# Designing a minibinder for a Thoeris anti-defense 2-like protein

The target is a Thoeris anti-defense 2-like domain-containing protein.

Target sequence: MNFGKALGLLKAGRELTRSGWNGKDMFLYLVKGQKLARGLGYGFGEYSGEPYCTDFIVIRTSDNKIVPWVPSQSDLLATDWELFA

Starting binder sequence: SDYEEEFDRLKEEAVEAVGDPERFRRLYEELLEYARSKKEEMRRSGRLTQEFLQAAYIAMDVAEREFARAQ

A model of the two together, with the target as the first chain:
């Protein structure tokens, strides 16, 4: 599928990968900022200028790390997106 | 950064305990307490960023997902 369809599935809570990725068990998912903010016991607006944490996409890398995902141009233009697992 | 390493350590400790719910909850609370304390430190020094909040949220999310999977 193209990235537009993959993004829709990410927003729906699905895990996405590319068939062309060489790393084992690499996938993306959406982290919900609002839900996790409640877990910290701090809300946005505790003080003036407090950073707002939006939803963001993470990648599980082939070395088993989860980090914020920064898409490449080739990722955005790719058509080999598919559901992980 | 020093908080990325500490979040990784605290997350790994909680994940190692997912088979023992009482121990997991204690270690997860330690992760939360660190996140709250470090947030306040960075806020006071003007260093609080979205990158810090993302690192905290990733550690919390991974620990919770691994705990759920172990049940």
């Amino acid at each position: 599928m193209n990235f537009g369809k993959a993004l829709g599935l990410l927003k729906a809570g699905r895990e996405l990968t590319r068939s062309g990725w060489n790393g084992k068990d690499m996938f993306l998912y959406l982290v919900k900022g609002q839900k996790l903010a409640r877990g910290l016991g701090y809300g946005f607006g505790e003080y003036s200028g407090e950073p707002y944490c939006t939803d963001f996409i993470v990648i599980r890398t082939s070395d088993n790390k989860i980090v914020p995902w920064v898409p490449s141009q080739s990722d955005l233009l790719a058509t080999d997106w598919e559901l992980f697992a | 950064s020093d908080y990325e390493e500490e979040f990784d350590r605290l997350k790994e400790e909680a994940v190692e305990a997912v088979g023992d719910p009482e121990r997991f909850r204690r270690l997860y609370e330690e992760l939360l307490e660190y996140a709250r304390s470090k947030k306040e430190e960075m806020r006071r020094s003007g260093r609080l960023t979205q990158e810090f909040l993302q690192a905290a949220y990733i550690a919390m999310d991974v620990a919770e997902r691994e705990f759920a999977r172990a049940q």

All structures and binding changes described here are computed predictions, unconfirmed by measurement.

## Helix 3 and the loop before it

What does Q to N at position 54, in the binder's helix 3, do? It is predicted to weaken binding. Q54 rests against target F56 and P68, and asparagine, one carbon shorter, may fall short of them. The starting design remains the parent, the best design so far, which is replaced only when a trial improves on it.

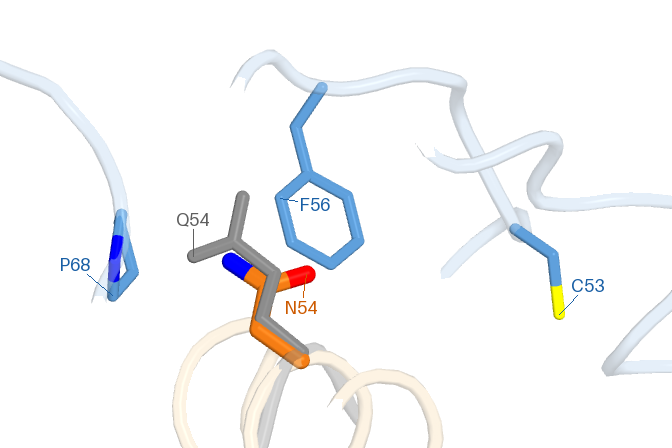
Q to N at binder position 54 near target C53, F56 and P68, with the old side chain gray, the new one orange and target residues blue. These views use one predicted model apiece and draw its polar contacts as dashes; the text goes by what most predictions agree on, which may be fewer bonds.

What if helix 3 takes both Y to I at position 57 and M to N at position 60? Predicted affinity decreases sharply. Y57 lies against target G33, L36, C53 and F56, while M60 meets target L40. The variant cannot be placed reliably. Losing a broad ring and a flexible nonpolar chain probably removes hydrophobic packing, but neither substitution can be blamed alone.

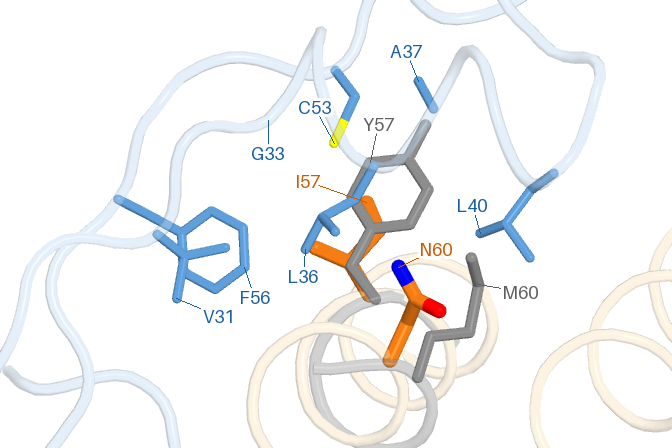
Y to I at binder position 57 and M to N at 60, with target G33, L36, L40, C53 and F56.

How does the binder's loop respond to L to V at position 48? The substitution is expected to hurt greatly. L48 sits against the ring of target P51. Valine is also nonpolar, but it is shorter and branches nearer the backbone, which suggests that reach and shape matter here.

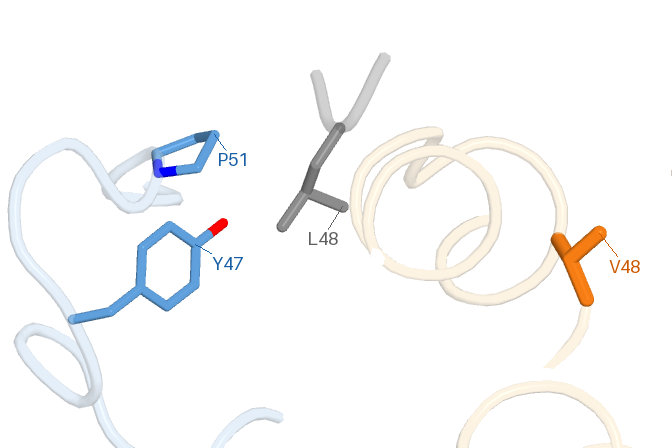
L to V at binder position 48, laid onto the parent's pose, with target Y47 and P51.

What comes of pairing L to N at loop position 48 with Y to H at position 57 in helix 3? This variant is predicted to bind far more weakly. A polar amide replaces the leucine on target P51, and a smaller, more polar ring replaces the tyrosine beside target L36 and F56. Both may suit these nonpolar surfaces poorly, though their separate costs are unknown.

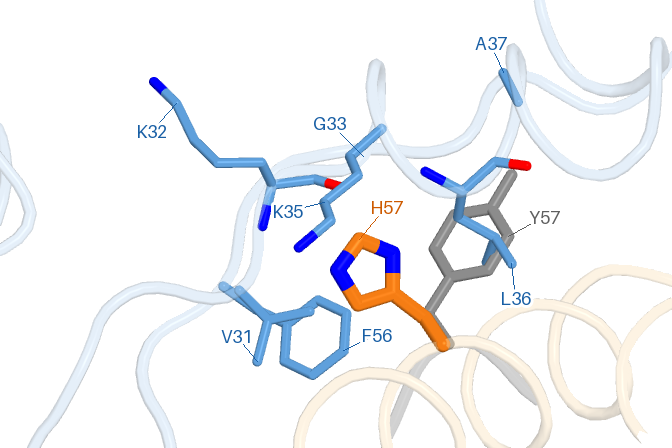
Y to H at binder position 57, with target residues including G33, L36, A37 and F56.

How does E to I at position 64 in helix 3 fare? It is predicted to impair binding. E64 only grazes target L36, and the model gives no dependable placement for the isoleucine. So faint a contact does not explain the loss, and a nonpolar neighbor is no guarantee that a nonpolar substitution will pay.

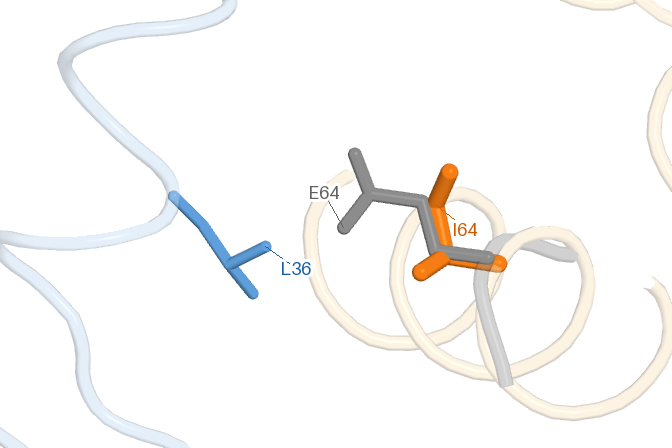
E to I at binder position 64, beside target L36.

What follows from reversing the next charge along the helix, with R to E at position 65? Predicted affinity decreases. The long side chain of R65 leans on target Y29. Glutamate may cover that ring less well, and its negative charge could be unwelcome near target E15.

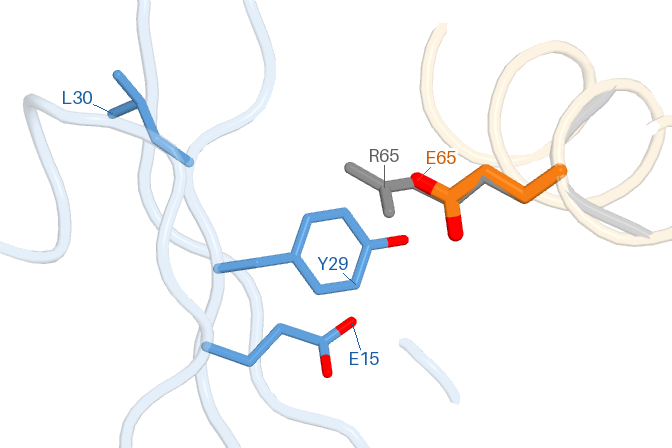
R to E at binder position 65, overlaid on the parent's pose, with target E15, Y29 and L30.

Does Q to V at position 54 in helix 3 change the prediction? Yes, it is expected to hurt. Valine is nonpolar, like target F56 and P68, which the glutamine touches. Since polar asparagine also loses ground, the length that both lack is a more plausible cause than polarity.

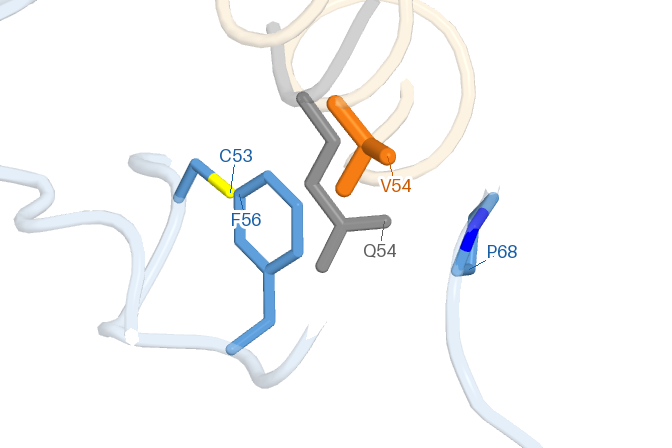
Q to V at binder position 54, with target C53, F56 and P68.

What is the effect of I to E at position 58, midway along helix 3? It is predicted to weaken binding severely. I58 nestles among target F56, V58, I66, V67 and P68, an entirely nonpolar patch. No reliable complex emerges with glutamate, probably because burying its charge there would strip away water without supplying a polar partner.

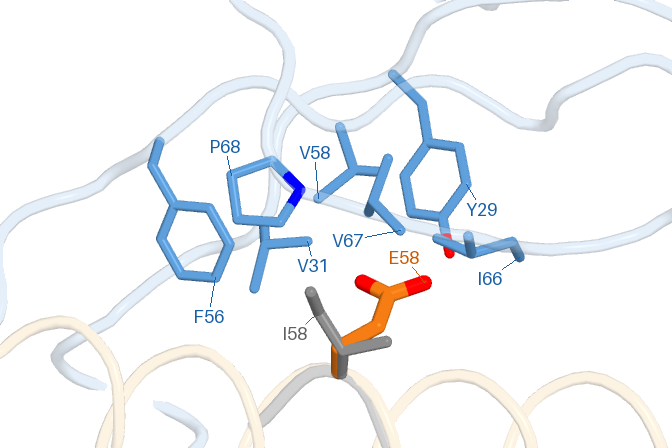
I to E at binder position 58, laid onto the parent's pose, with target F56, V58, I66, V67 and P68.

## Helix 2 and the adjoining loop

How does K to Y at position 39 in helix 2 compare with the parent? Predicted affinity decreases steeply. K39 lies along target E50 and forms a salt bridge with it. Tyrosine can donate a hydrogen bond but has no positive charge, so losing the ion pair is a likely cause.

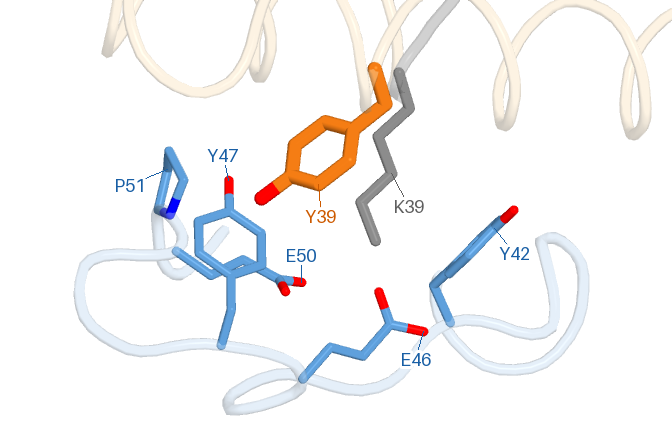
K to Y at binder position 39, overlaid on the parent's pose, with target Y42, E46, Y47, E50 and P51.

And K to P at position 39? This is predicted to impair binding. Proline cannot form the salt bridge with target E50, and it lacks the backbone hydrogen that helps hold a helix together. Without a trustworthy structure, it is unclear why it costs less than tyrosine.

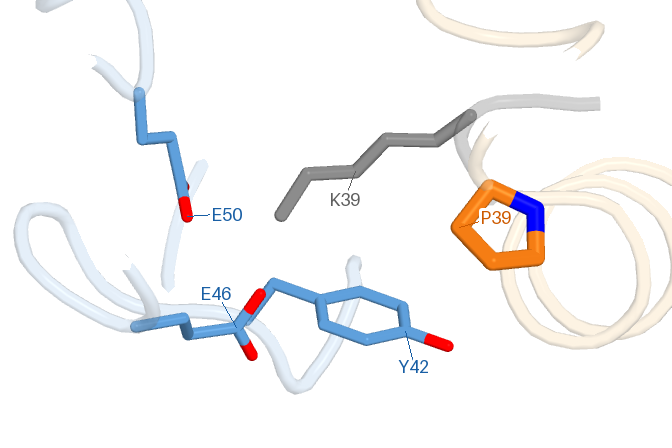
K to P at binder position 39, laid onto the parent's pose, with target Y42, E46 and E50.

What about L to M at position 32, earlier in helix 2? Predicted affinity is essentially unchanged, and the parent keeps its leucine. Both side chains merely brush target L40, so exchanging one nonpolar chain for another seems to matter little at this edge of the interface.

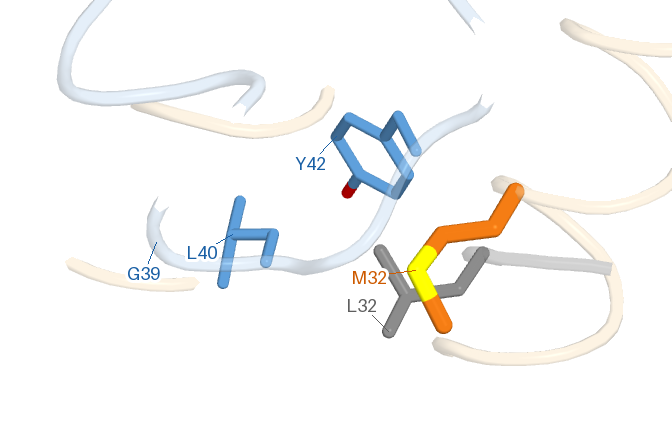
L to M at binder position 32, with target G39, L40 and Y42.

What happens with R to K at position 43 in helix 2 together with L to I at loop position 48? The pair is predicted to weaken binding. In the parent, R43 rests on target Y47 and L48 on target P51. Charge and nonpolar character are preserved, so the loss may reflect shape: lysine lacks arginine's flat tip, and isoleucine branches earlier than leucine. The trial cannot separate the two.

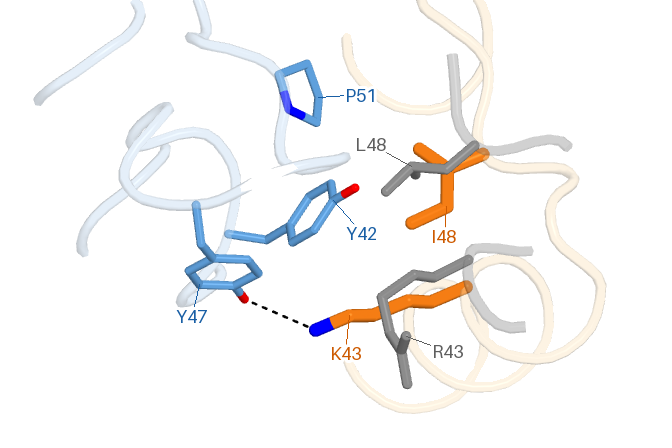
R to K at binder position 43 and L to I at 48, with target Y42, Y47 and P51.

Does L to V at position 32 in helix 2 make a difference? The variant is predicted to bind about as well as the parent and is not kept. A glancing contact with target L40 gives way to an equally light one with target G39, again suggesting that this side chain contributes little.

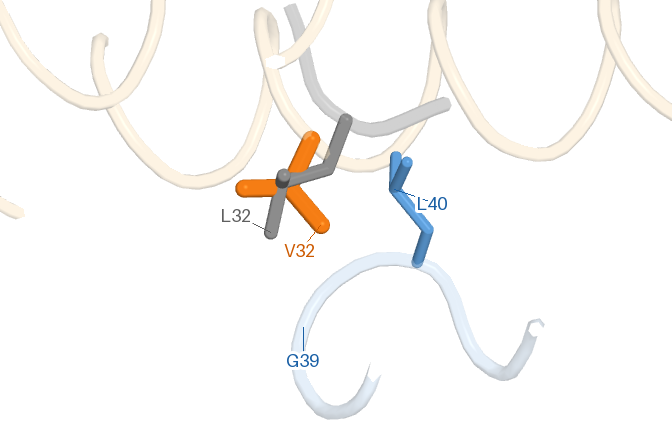
L to V at binder position 32, with target G39 and L40.

What does K to L at position 39 in helix 2 bring? It is expected to hurt badly. Leucine suits a helix and offers nonpolar surface, but apparently neither property makes up for the charge that pairs lysine with target E50.

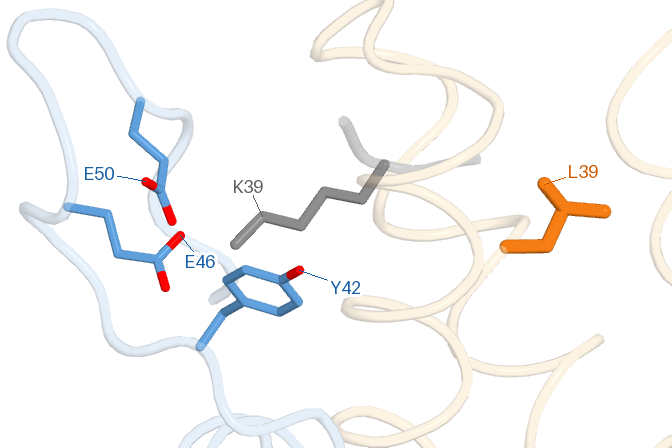
K to L at binder position 39, overlaid on the parent's pose, with target Y42, E46 and E50.

How does K to F at position 39 turn out? The variant is predicted to bind more weakly. Like tyrosine, proline and leucine, phenylalanine cannot make a salt bridge with target E50. That shared loss fits the direction of all these outcomes, though it does not explain their different sizes.

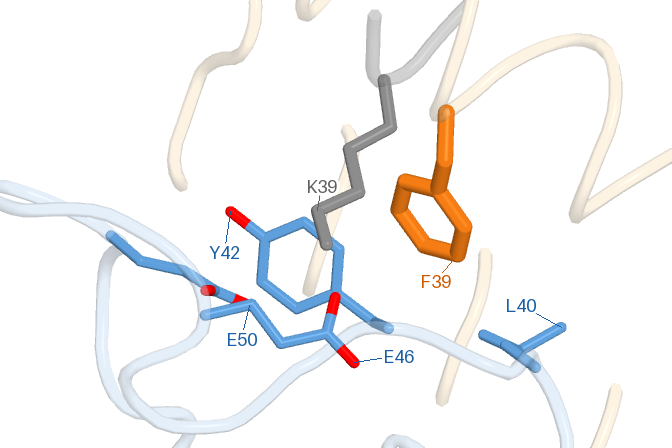
K to F at binder position 39, with target L40, Y42, E46 and E50.

What results from R to E at position 23, near the start of helix 2? It is predicted to improve binding, and this variant becomes the parent. Neither residue touches the target consistently, and elsewhere binder R43 loses its contact with target Y47, so the contacts do not explain the gain. An indirect effect is possible, since negative charge near the start of a helix often stabilizes it.

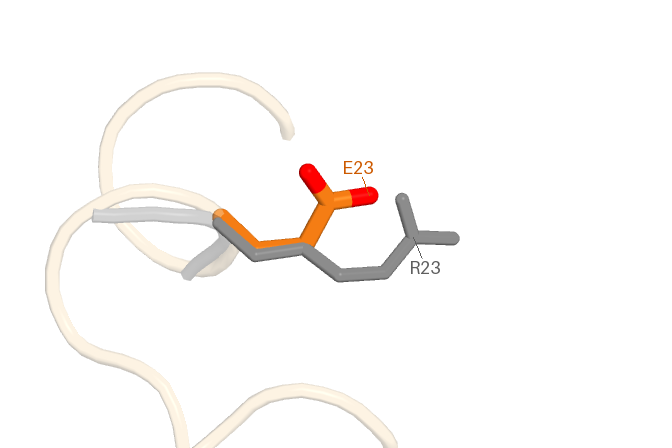
R to E at binder position 23, with no target residue close enough to be drawn.

## Along the face of helix 3

What do D to S at position 61 and V to A at position 62 do together? Predicted affinity increases greatly, and both substitutions join E23 in the parent. D61 hydrogen-bonds to target Y29, whereas S61 sits against target V31. V62 presses on target I66, whereas A62 only skims target Y29 and I66. Binder Q54 also loses touch with target P68, and binder M60 with target L40. Smaller side chains may let helix 3 settle better, or removing a charge may ease burial, but neither substitution can be credited alone.

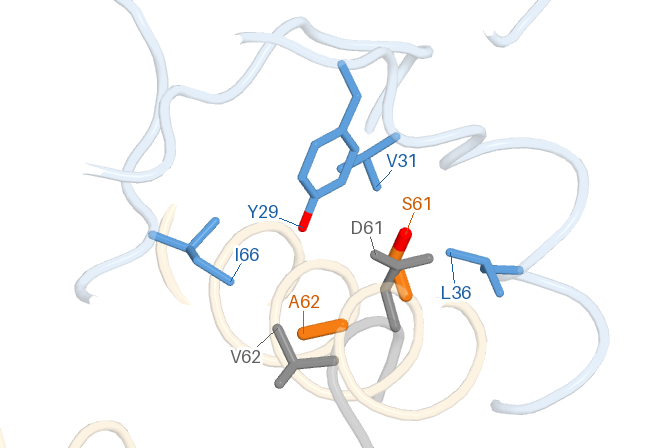
D to S at binder position 61 and V to A at 62, with target Y29, V31, L36 and I66.

How does Q to I at position 50, at the beginning of helix 3, fare? It is predicted to strengthen binding and is carried forward. Glutamine makes only faint contact with target P51, Y52 and C53, while isoleucine fits against that same stretch of loop. Its branched hydrocarbon is probably a better match for the rings and sulfur there than a polar amide is.

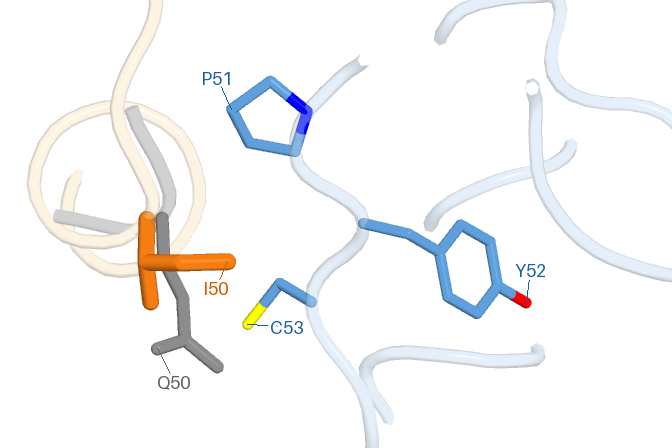
Q to I at binder position 50, with target P51, Y52 and C53.

What does I to M at position 58 do in this parent? It is predicted to impair binding greatly, so isoleucine stays. I58 occupies the patch formed by target F56, V58, I66, V67 and P68, and the methionine variant has no convincing bound arrangement. Since flexible, nonpolar methionine fares poorly, as charged glutamate does, the site seems to need isoleucine's compact shape as well as its hydrophobicity.

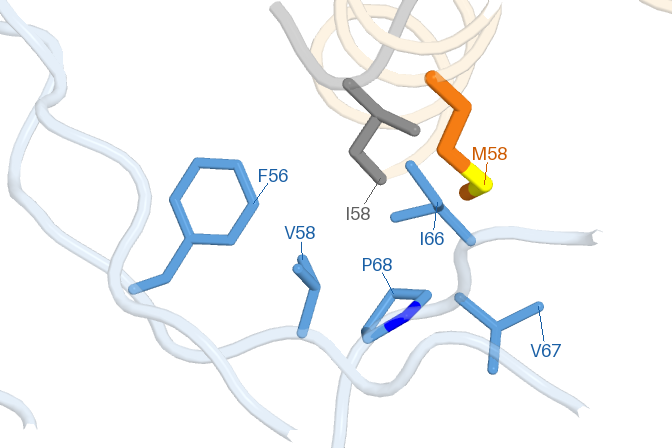
I to M at binder position 58, with target F56, V58, I66, V67 and P68.

## The interface as a whole

The best design combines R to E at position 23, Q to I at position 50, D to S at position 61 and V to A at position 62. It is predicted to bind far more tightly than the starting design, and its interface is modelled with confidence.

Final binder sequence: SDYEEEFDRLKEEAVEAVGDPEEFRRLYEELLEYARSKKEEMRRSGRLTIEFLQAAYIAMSAAEREFARAQ

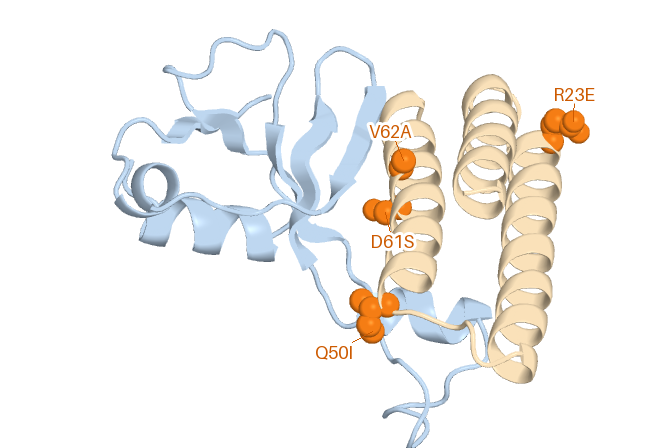
The whole final complex, with the target pale blue, the binder pale orange and the side chains that differ from the start shown as orange spheres.

The predictions favor a closely fitted nonpolar core on helix 3. Binder I58 fills the patch around target F56 and I66, and the broad ring of binder Y57 spans the surface from target L36 to F56, although it is only ever replaced alongside another residue. Binder position 54 appears to need glutamine's reach toward target F56. Nonpolar binder residues L48, I50 and L53 cover the target loop around P51. At binder positions 61 and 62, small, uncharged serine and alanine are favored as a pair.

Around this core, the models place positive side chains opposite the target's acidic ones. Binder K39 forms a salt bridge with target E50, and binder R65 and R69 do so with target E15. Binder R36 and R65 also hydrogen-bond to the target backbone at G39 and G13, respectively, though R36 and R69 are untested by substitution. Binder position 32 tolerates the nonpolar alternatives tried, and glutamate is favored at position 23 without any steady contact.

The predictions argue against removing the binder's positive charge at 39 or 65, shortening the side chain at 48 or 54, putting isoleucine at 64, or bringing either a charge or a flexible, unbranched chain to 58.